# Reading an Antibody Interface on a RelE/ParE-Family Toxin

The target is a RelE/ParE-family toxin from Pseudomonadota, the toxin half of a type II toxin-antitoxin system. The binder is an antibody Fv, a heavy and a light variable domain. Every structure and every outcome below is computed, not measured, so whether any of these designs really binds is unknown.

Target sequence: MPGRPVIPTRLAKQDVEDELTHYLVDEGSEQAALGFIAEIEQAYDRLAKHPNIGSPRYGYELSLPGLRSWPLDRYAHLIFYIEREDHVEVWRMLNGKRDIPAWLLNDDSAFH

Starting design: VH: EVQLQQSGAELVKPGASVKLSCTASGFLFYIALMHWVKQRPEQGLEWIGRIFAAIGFTKYDPKFQGKATITADTSSNSAYLQLSSLTSEDTAVYYCSRLRDKNGLDYWGQGTLVTVSA VL: DIQMTQSPSSLSASLGGKVTITCKASQDIGGYLAWYQHKPGKGPRLLIHYASSLAPGIPSRFSGSGSGRDYSFSISNLEPEDIATYYCLQSYSGNTFGGGTKLEIK

Predicted structure:
């Protein structure tokens, strides 16, 4: 069964840009940047086909119905997304070492 | 299905500039690492440079510094190669391609022939 | 800059046979080496990535091996469709193609 399109929000794209800049500029590691991209694509492919596999934990904690999260494997990041009727909408790509719940509550505009 | 559709053939005069396009579909372009490769008639492949589409960071082979300019536009899912101060040595087929980690340049455009002739 | 020395520059072989092409890097490239097939009028086709891994859809009669500076690529059970020019590409530091190998079937 073909998966639904994965559509990132503006803030989700910005999250990825910030991390790529960190790897390429701050760390000087093209390999880390390439690995990050590869894991994002793999995760998006998986979520496109099986959008219900992500954890609903943060959706409950933040009172945001339908919000799910999916971790990257070699990176500390979480993909925050919601299943829509015709696509998977990626809201954020956040580093899991931060206090995500408080940060997420201050930016409701990223969720629509 | 991944596709990289390149712009059509160009016939240009020495001293002019040309801008080639490469439009992506079937993958998320904004996270792509896009490459450009030159193939001259009767000669091998030469790497020109690459760009991280999301942030516009480029790297060029030294032979193409000052000759080539690579840009990307994530709103149109397109990468571009601009060649300046054209000479007969710039007559070639130009390919765009996608690189991912250890997977190499896994998808290639169909190529764009640029002919520099007086 | 990393130089890639590809050998031989051309070769001729019989259908059903086996050929081997080599690439030598000027420094250790950590297995960041790919092999490509290029036919006139078409874009290059990825065959092998990371020295030895088959790209999707590529028959197992294509193989790659090597490490450090020395890499090999082989085609067994040669078919008419294998007439092409073959290239290695290092991607460890910058990107450098080998000089290419023209394969003919006699």
């Amino acid at each position: 069964m073909p998966g639904r399109p994965v559509i990132p929000t503006r803030l989700a794209k910005q999250d990825v840009e910030d991390e790529l800049t960190h790897y390429l500029v701050d760390e000087g590691s093209e390999q880390a940047a390439l690995g990050f991209i590869a894991e994002i694509e793999q995760a998006y492919d998986r979520l496109a086909k099986h959008p219900n596999i992500g954890s609903p934990r943060y959706g409950y904690e933040l009172s945001l119905p339908g919000l799910r999260s999916w971790p990257l494997d070699r990176y500390a990041h979480l993909i925050f997304y919601i299943e829509r009727e015709d696509h998977v909408e990626v809201w954020r790509m956040l580093n899991g070492k931060r206090d995500i719940p408080a940060w997420l509550l201050n930016d409701d505009s990223a969720f629509h | 299905e991944v596709q990289l559709q390149q712009s059509g053939a160009e016939l240009v005069k020495p001293g002019a500039s040309v801008k080639l396009s490469c439009t992506a579909s079937g993958f998320l372009f904004y996270i792509a690492l896009m490459h450009w490769v030159k193939q001259r008639p009767e000669q091998g492949l030469e790497w020109i440079g690459r760009i991280f589409a999301a942030i516009g960071f480029t790297k060029y082979d030294p032979k193409f510094q000052g000759k080539a300019t690579i840009t990307a536009d994530t709103s149109s899912n397109s990468a571009y190669l601009q060649l300046s101060s054209l000479t007969s040595e710039d007559t070639a087929v130009y390919y765009c391609s996608r690189l991912r980690d250890k997977n190499g340049l896994d998808y290639w455009g169909q190529g764009t022939l640029v002919t520099v002739s007086a | 800059d990393i130089q890639m020395t590809q050998s031989p520059s051309s070769l001729s072989a019989s259908l059903g046979g086996k050929v081997t092409i080599t690439c030598k890097a000027s420094q250790d490239i950590g297995g960041y080496l790919a092999w490509y097939q290029h036919k006139p009028g078409k874009g290059p086709r990825l065959l092998i990535h990371y020295a030895s891994s088959l790209a999707p859809g590529i028959p197992s009669r294509f193989s790659g091996s090597g490490s450090g500076r020395d890499y090999s690529f082989s085609i067994s059970n040669l078919e008419p469709e294998d007439i092409a020019t073959y290239y290695c590409l290092q991607s460890y530091s910058g990107n450098t193609f080998g000089g290419g190998t023209k394969l003919e079937i006699k």

Residues are numbered sequentially along each chain. Binder residues carry the prefix H: or L:, and residues without a prefix belong to the target.

The starting design sits mainly on the target's helices, and its heavy chain does most of the work. At the centre, H:F52 rests against L24, E30, A33, L34 and I37. Beside it, H:I55 covers E17 and L20, H:F57 meets V25, and H:L33 meets L34. H:Y30 lies over P8, K13 and V16, H:I31 over I40 and E41, H:L28 against Y44, and H:D101 against A38. Two salt bridges frame this greasy patch, H:R50 with E30 and H:R98 with E41. Each trial edits the parent, the best design so far.

## 1. Trial 1: H:L33->M

H:L33, in CDR-H1, touches the target's L34. The edit replaces one flexible hydrophobic side chain with another. Swapped into the parent, the H:L33->M change is predicted not to alter binding to the target, and the parent stays. H:M33 still contacts L34, so the likely reason is that the hydrophobic character is preserved.

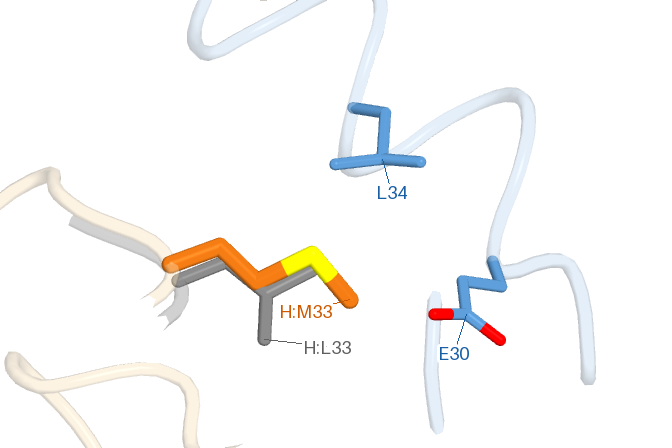
Close-up of H:L33->M, with the old side chain gray, the new one orange, and target residues E30 and L34 blue. Dashes in these pictures mark polar contacts in a single prediction; the text counts only contacts that most of the models share.

## 2. Trial 2: H:R98->T

H:R98, in CDR-H3, forms a salt bridge with the target's E41. Threonine is shorter and uncharged. The predicted effect of H:R98->T on binding is null, and the parent stays. H:T98 has no lasting contact with the target, but H:K59 picks up a salt bridge with E30 and H:L28 meets V6. These gains may offset the lost charge pair.

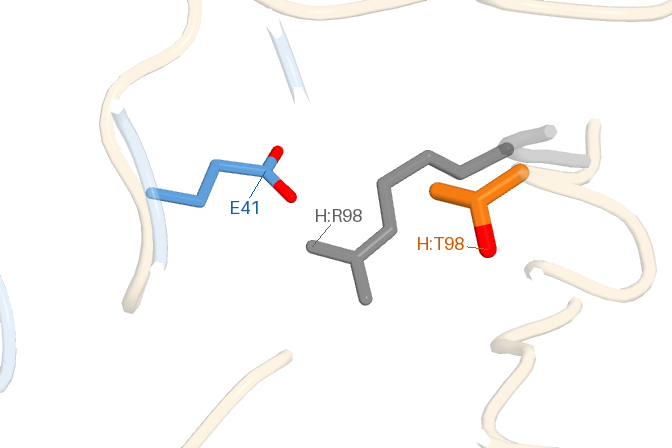
Close-up of H:R98->T with target residue E41.

## 3. Trial 3: H:F52->V, H:R98->G, H:D101->E

Three edits arrive together. H:F52 covers L24, E30, A33, L34 and I37, H:R98 pairs with E41, and H:D101 touches A38. It would seem, from the predictions, that the trio leaves affinity for the target lower, so the parent stays. The model places none of the new side chains reliably. Valine offers far less surface than phenylalanine, which may contribute, but the three effects cannot be separated.

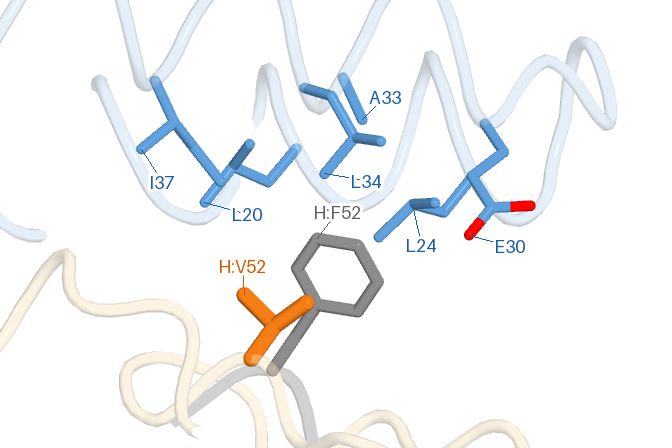
Close-up of H:F52->V with target residues L20, L24, E30, A33, L34 and I37.

## 4. Trial 4: H:Y30->R, H:D101->H, L:Y32->R

H:Y30 lies against P8, K13 and V16, H:D101 against A38, and L:Y32, in CDR-L1, only grazes Q31. Together, these edits are expected to lower affinity for the target by a wide margin. The parent stays. The new contacts cannot be read with confidence. One plausible factor is that arginine at H:30 brings positive charge towards the target's K13, though no single edit can be blamed.

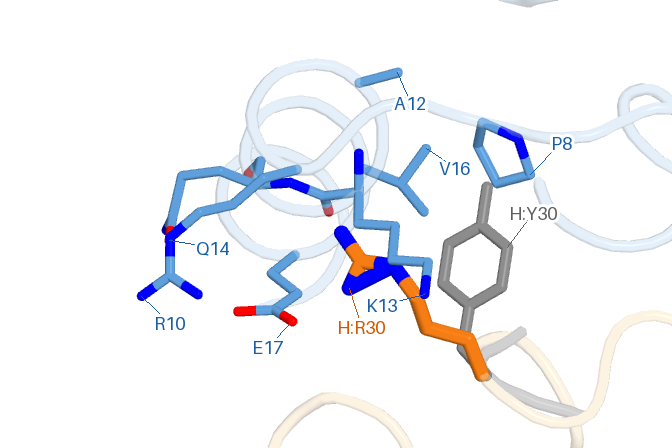
Close-up of H:Y30->R, laid onto the earlier design's pose, with target residues P8, R10, A12, K13, Q14, V16 and E17.

## 5. Trial 5: H:L33->F, H:F52->M, H:I55->Y

All three positions face the hydrophobic patch: H:L33 meets L34, H:F52 spans L24 to I37, and H:I55 covers E17 and L20. Curator note — with these edits in place, the binder is predicted to bind the target much worse, and the parent stays. No dependable pose emerges. Two side chains grow while the central ring disappears, which may upset the fit, but the trial does not show which change matters most.

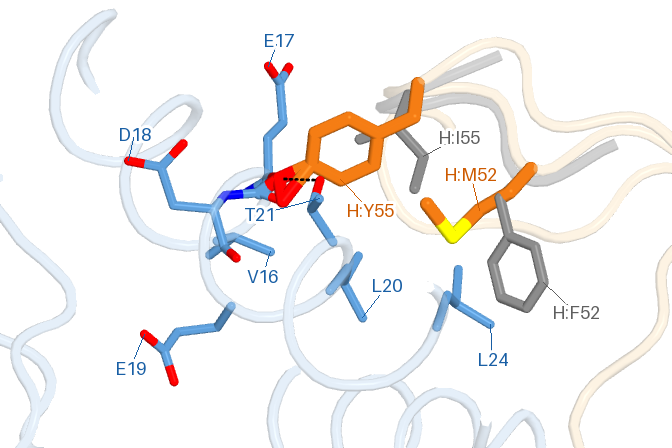
Close-up of H:I55->Y and H:F52->M with target residues V16, E17, D18, E19, L20, T21 and L24.

## 6. Trial 6: H:F27->W

H:F27, at the start of CDR-H1, has no lasting contact with the target. The edit installs a larger aromatic ring. Swapped into the parent, the H:F27->W change is predicted to impair binding to the target, so the parent stays. H:W27 makes only a faint contact with V6. The contacts do not explain the loss.

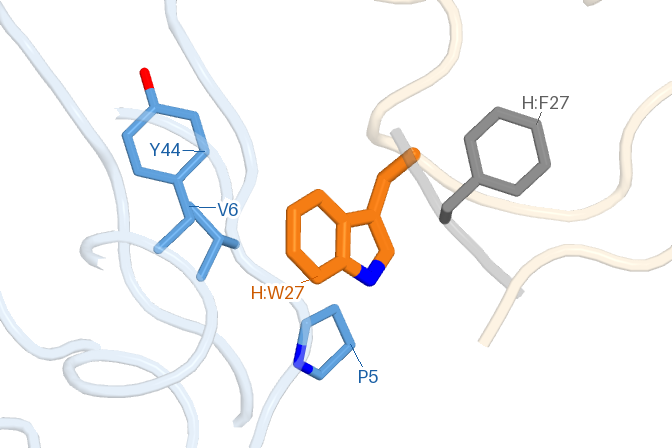
Close-up of H:F27->W, the old binder laid onto the new pose, with target residues P5, V6 and Y44.

## 7. Trial 7: H:F57->M

H:F57, in CDR-H2, sits against the target's V25. Methionine keeps the hydrophobic character but drops the ring. The predicted effect of H:F57->M on binding is null, and the parent stays. H:M57 contacts L24 instead of V25, while H:I55 loses its contact with L20. One greasy contact replaces another, which fits a neutral result.

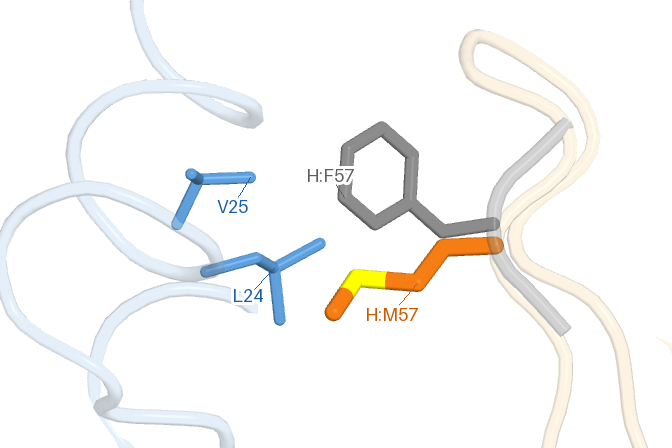
Close-up of H:F57->M with target residues L24 and V25.

## 8. Trial 8: H:F52->Y

H:F52 is the central ring, touching L24, E30, A33, L34 and I37. Tyrosine keeps that ring and adds a hydroxyl. It would seem, from the predictions, that H:F52->Y leaves affinity for the target higher, and the edit is carried forward. H:Y52 keeps L24, E30, L34 and I37, gives up A33, and gains a hydrogen bond to E30. That polar contact on top of the retained packing is the likely reason.

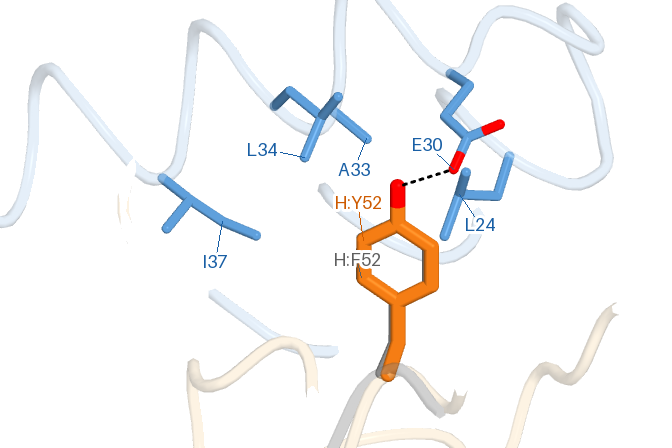
Close-up of H:F52->Y with target residues L24, E30, A33, L34 and I37.

## 9. Trial 9: H:Y52->R, H:I55->V, H:L99->S

The parent now has H:Y52 on L24, E30, L34 and I37, H:I55 on E17 and L20, and H:L99, in CDR-H3, lightly against L34. Together, these edits are expected to lower affinity for the target by a wide margin. The parent stays. The model gives no trustworthy contacts for the new residues. All three edits cut hydrophobic surface facing a leucine-rich patch, a likely shared cause.

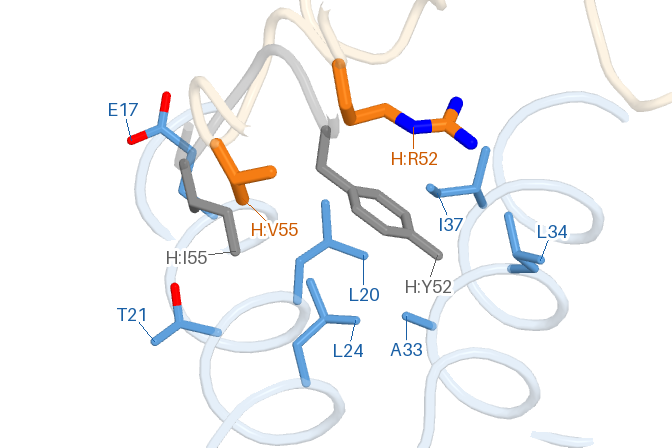
Close-up of H:Y52->R and H:I55->V with target residues E17, L20, T21, L24, A33, L34 and I37.

## 10. Trial 10: H:F57->H

In the current parent, H:F57 touches both L24 and V25. Histidine is a smaller, more polar ring. Curator note — with H:F57->H in place, the binder is predicted to bind the target better, and the edit is carried forward. H:H57 keeps L24 and releases V25. Nearby, H:I55 also reaches L24 and H:K59 forms a salt bridge with E30, so the benefit may come partly through these neighbours.

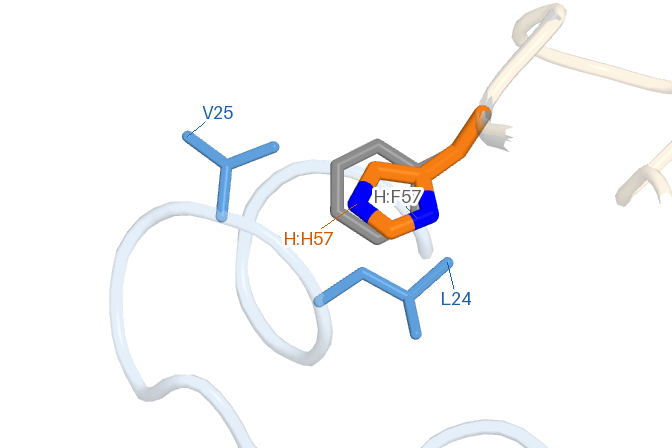
Close-up of H:F57->H with target residues L24 and V25.

## 11. Trial 11: H:L28->P, H:L33->S, H:N103->K

H:L28 touches Y44, H:L33 touches L34, and H:N103 has no lasting target contact. Swapped into the parent, this set of changes is predicted to boost binding to the target, and all three are carried forward. H:P28 now meets E41, H:S33 only skims L34, and H:K103 stays clear of the target. H:D101 gains L34 and G35, and the backbone of L:Y92 hydrogen-bonds to Q31. Against that, H:Y52 loses A33, H:I55 loses L24, and H:K59 loses its salt bridge with E30. The net gain cannot be assigned to any one edit.

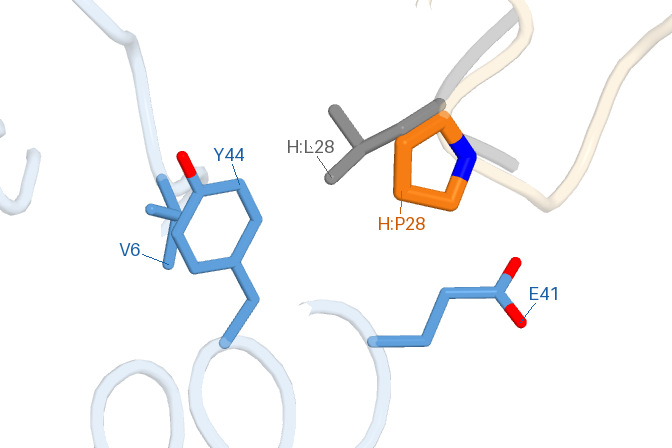
Close-up of H:L28->P with target residues V6, E41 and Y44.

## 12. Trial 12: H:I31->Y, L:S91->T, L:N95->A

H:I31 rests on I37 and I40, while L:S91 and L:N95, both in CDR-L3, lack lasting target contacts. The predicted effect of this trio on binding is favorable, and all three edits are carried forward. H:Y31 turns up against V16, L:T91 brushes Q31, and L:A95 stays out of contact. H:Y30 gains packing and a hydrogen bond with E17 but loses P8 and its hydrogen bond to Y44; H:R100 loses a salt bridge with E41. The rearranged tyrosines may help, though the edits are not isolated.

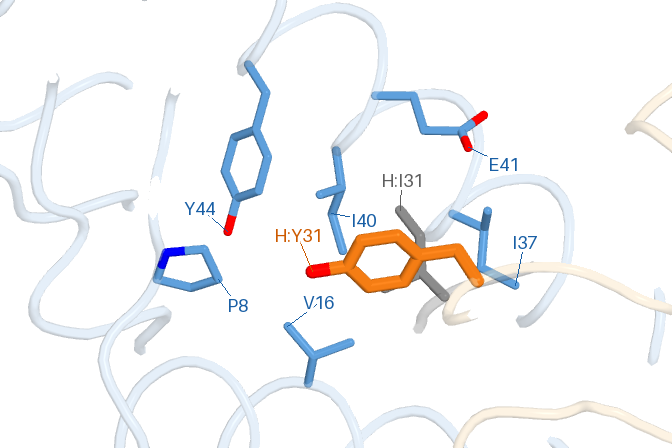
Close-up of H:I31->Y with target residues P8, V16, I37, I40, E41 and Y44.

## 13. Trial 13: H:Y52->F

H:Y52 now touches L24, L34 and I37, without its earlier hydrogen bond to E30. This edit restores the starting residue. It would seem, from the predictions, that H:Y52->F leaves affinity for the target where it was, and the parent stays. H:F52 keeps all three contacts and adds A33. With no hydrogen bond to lose in this pose, removing the hydroxyl plausibly costs little.

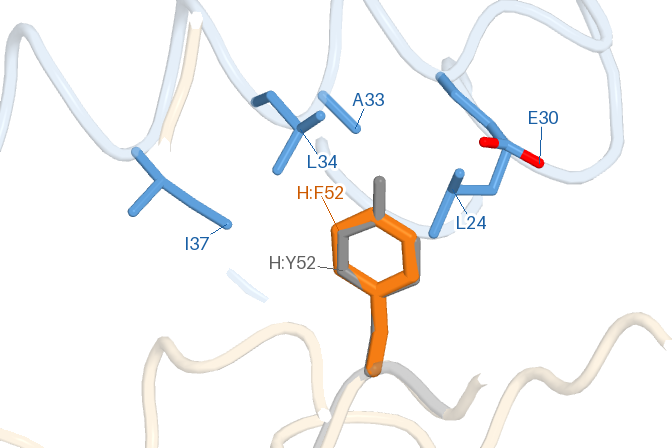
Close-up of H:Y52->F with target residues L24, E30, A33, L34 and I37.

## 14. Trial 14: H:Y31->T, H:Y52->W, L:S93->L

H:Y31 touches V16, H:Y52 touches L24, L34 and I37, and L:S93 lightly meets E30 and Q31. Together, these edits are expected to leave affinity for the target intact, and the parent stays. H:W52 spreads over L20, L24, A33, L34 and I37 and hydrogen-bonds to E30. H:T31 shifts to I37, L:L93 loses contact, and H:D101 gives up a salt bridge with R74. Gains and losses may cancel.

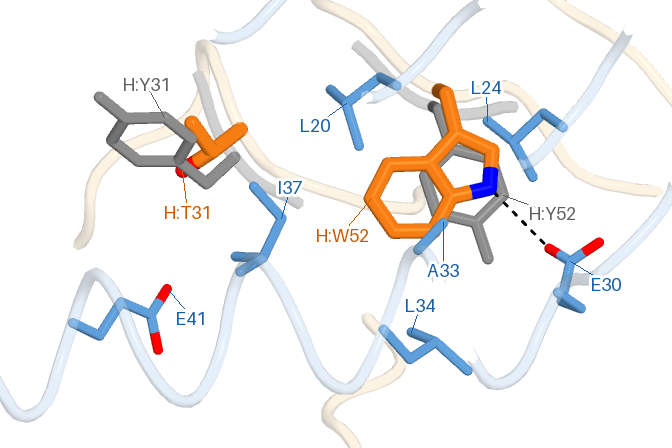
Close-up of H:Y52->W and H:Y31->T with target residues L20, L24, E30, A33, L34, I37 and E41.

## 15. Trial 15: H:Y30->N, H:Y31->D, L:Y92->N

H:Y30 packs against K13 and E17 and hydrogen-bonds to E17. H:Y31 meets V16, and L:Y92 both packs against Q31 and reaches it through a backbone hydrogen bond. Curator note — with these edits in place, the binder is predicted to bind the target worse, and the parent stays. H:N30 merely grazes I37, and L:N92 still hydrogen-bonds to Q31. H:D31 contacts I37 and E41, placing negative charge near negative charge. That repulsion and the lost aromatic surface are likely contributors, not separable here.

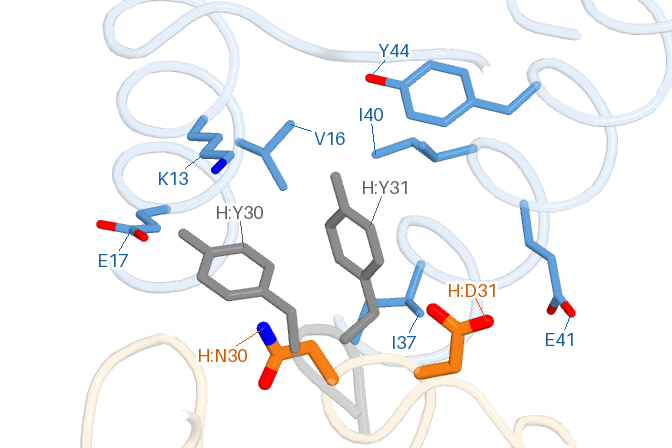
Close-up of H:Y31->D and H:Y30->N with target residues K13, V16, E17, I37, I40, E41 and Y44.

## 16. Trial 16: H:A54->S

H:A54, in CDR-H2, makes slight contact with E17 and L20. Serine adds only a small hydroxyl. Swapped into the parent, the H:A54->S change is predicted not to alter binding to the target, and the parent stays. H:S54 makes the same slight contacts, and H:Y52 gains A33. So small a change at a lightly used position plausibly matters little.

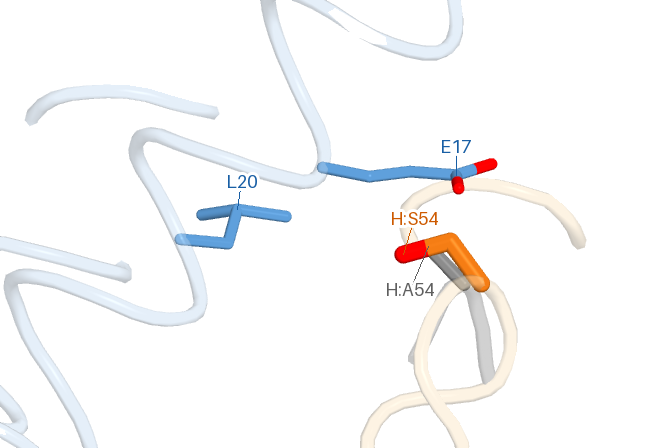
Close-up of H:A54->S with target residues E17 and L20.

## 17. Trial 17: H:K59->R, H:D101->L, L:T91->R

H:K59 lightly touches E30, L:T91 lightly touches Q31, and H:D101 packs against L34 and G35 while forming a salt bridge with R74. The predicted effect of this trio on binding is unfavorable, and the parent stays. H:R59 and L:R91 repeat the old light contacts. H:L101 meets Q31 and L34 but cannot pair with R74, and H:H57 loses L24. H:R100 does gain a salt bridge with E41. Losing the R74 pairing is a reasonable suspect, not an isolated cause.

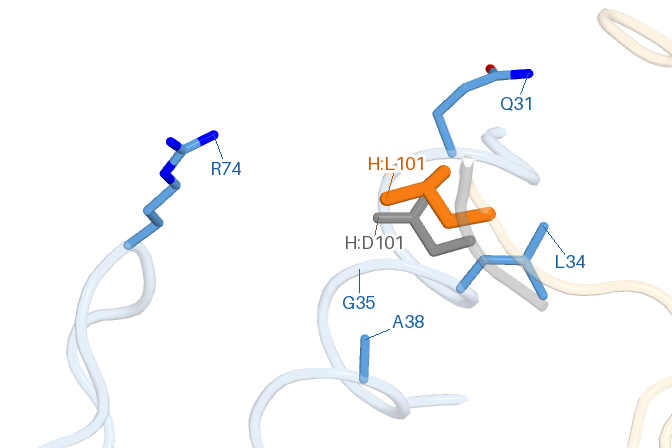
Close-up of H:D101->L with target residues Q31, L34, G35, A38 and R74.

## 18. Trial 18: H:Y31->F

H:Y31 sits against V16. Phenylalanine keeps the ring and loses the hydroxyl. It would seem, from the predictions, that H:Y31->F leaves affinity for the target where it was, and the parent stays. H:F31 touches I37, I40, E41 and Y44 instead of V16. The wider set of contacts brings no predicted gain, and the contacts alone do not say why.

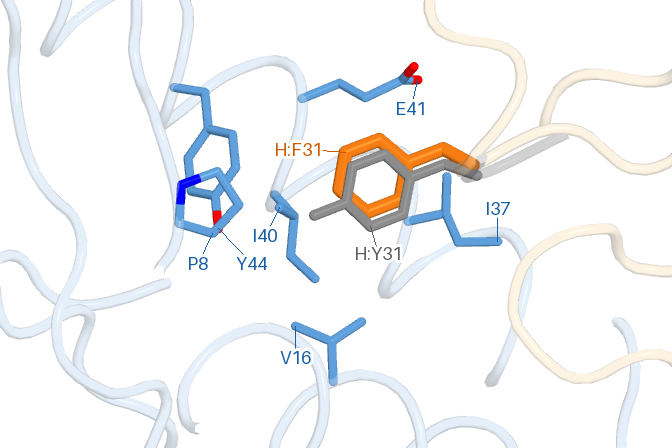
Close-up of H:Y31->F with target residues P8, V16, I37, I40, E41 and Y44.

## The best design and what this target wants

The overall best is the design from trial 12. It combines H:F52->Y, H:F57->H, H:L28->P, H:L33->S, H:N103->K, H:I31->Y, L:S91->T and L:N95->A, and is predicted to bind far better than the start.

Final design: VH: EVQLQQSGAELVKPGASVKLSCTASGFPFYYASMHWVKQRPEQGLEWIGRIYAAIGHTKYDPKFQGKATITADTSSNSAYLQLSSLTSEDTAVYYCSRLRDKKGLDYWGQGTLVTVSA VL: DIQMTQSPSSLSASLGGKVTITCKASQDIGGYLAWYQHKPGKGPRLLIHYASSLAPGIPSRFSGSGSGRDYSFSISNLEPEDIATYYCLQTYSGATFGGGTKLEIK

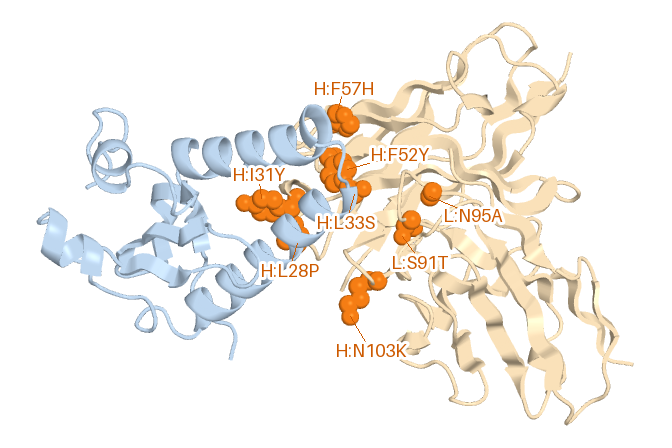
The whole final complex, with the target pale blue, the binder pale orange, and the side chains that differ from the start shown as orange spheres.

The predictions favor a binder that lays a hydrophobic, largely aromatic surface over L20, L24, L34 and I37, with polar groups matched to the charges around it. H:52 is the centre. Phenylalanine, tyrosine and tryptophan all keep its packing; tyrosine helped in one context and merely equalled phenylalanine in a later one. Valine, methionine and arginine appeared there only in losing combinations, so the case against them is suggestive. H:I55 is best left alone on similar evidence.

At H:57, histidine is favored over phenylalanine, while methionine only matches it. H:Y30 is worth keeping beside K13 and E17, since arginine and asparagine appeared there only in losing sets. H:31 tolerates tyrosine or phenylalanine, but aspartate risks repulsion from E41.

Charge needs placing with care. H:R50 keeps its salt bridge with E30 in the final model, though no trial tests it. H:D101 pairs with R74, and each replacement tried there came in a losing group. By contrast, the H:R98 pairing with E41 looks dispensable. H:33 accepts methionine, and serine arrived in a winning set, so a large side chain seems unnecessary there. On the light chain, L:Y32 and L:Y92 both meet Q31 and are sensible to retain. Avoid extra bulk at H:27, where tryptophan alone is predicted to hurt, and avoid trading away several central hydrophobic residues at once.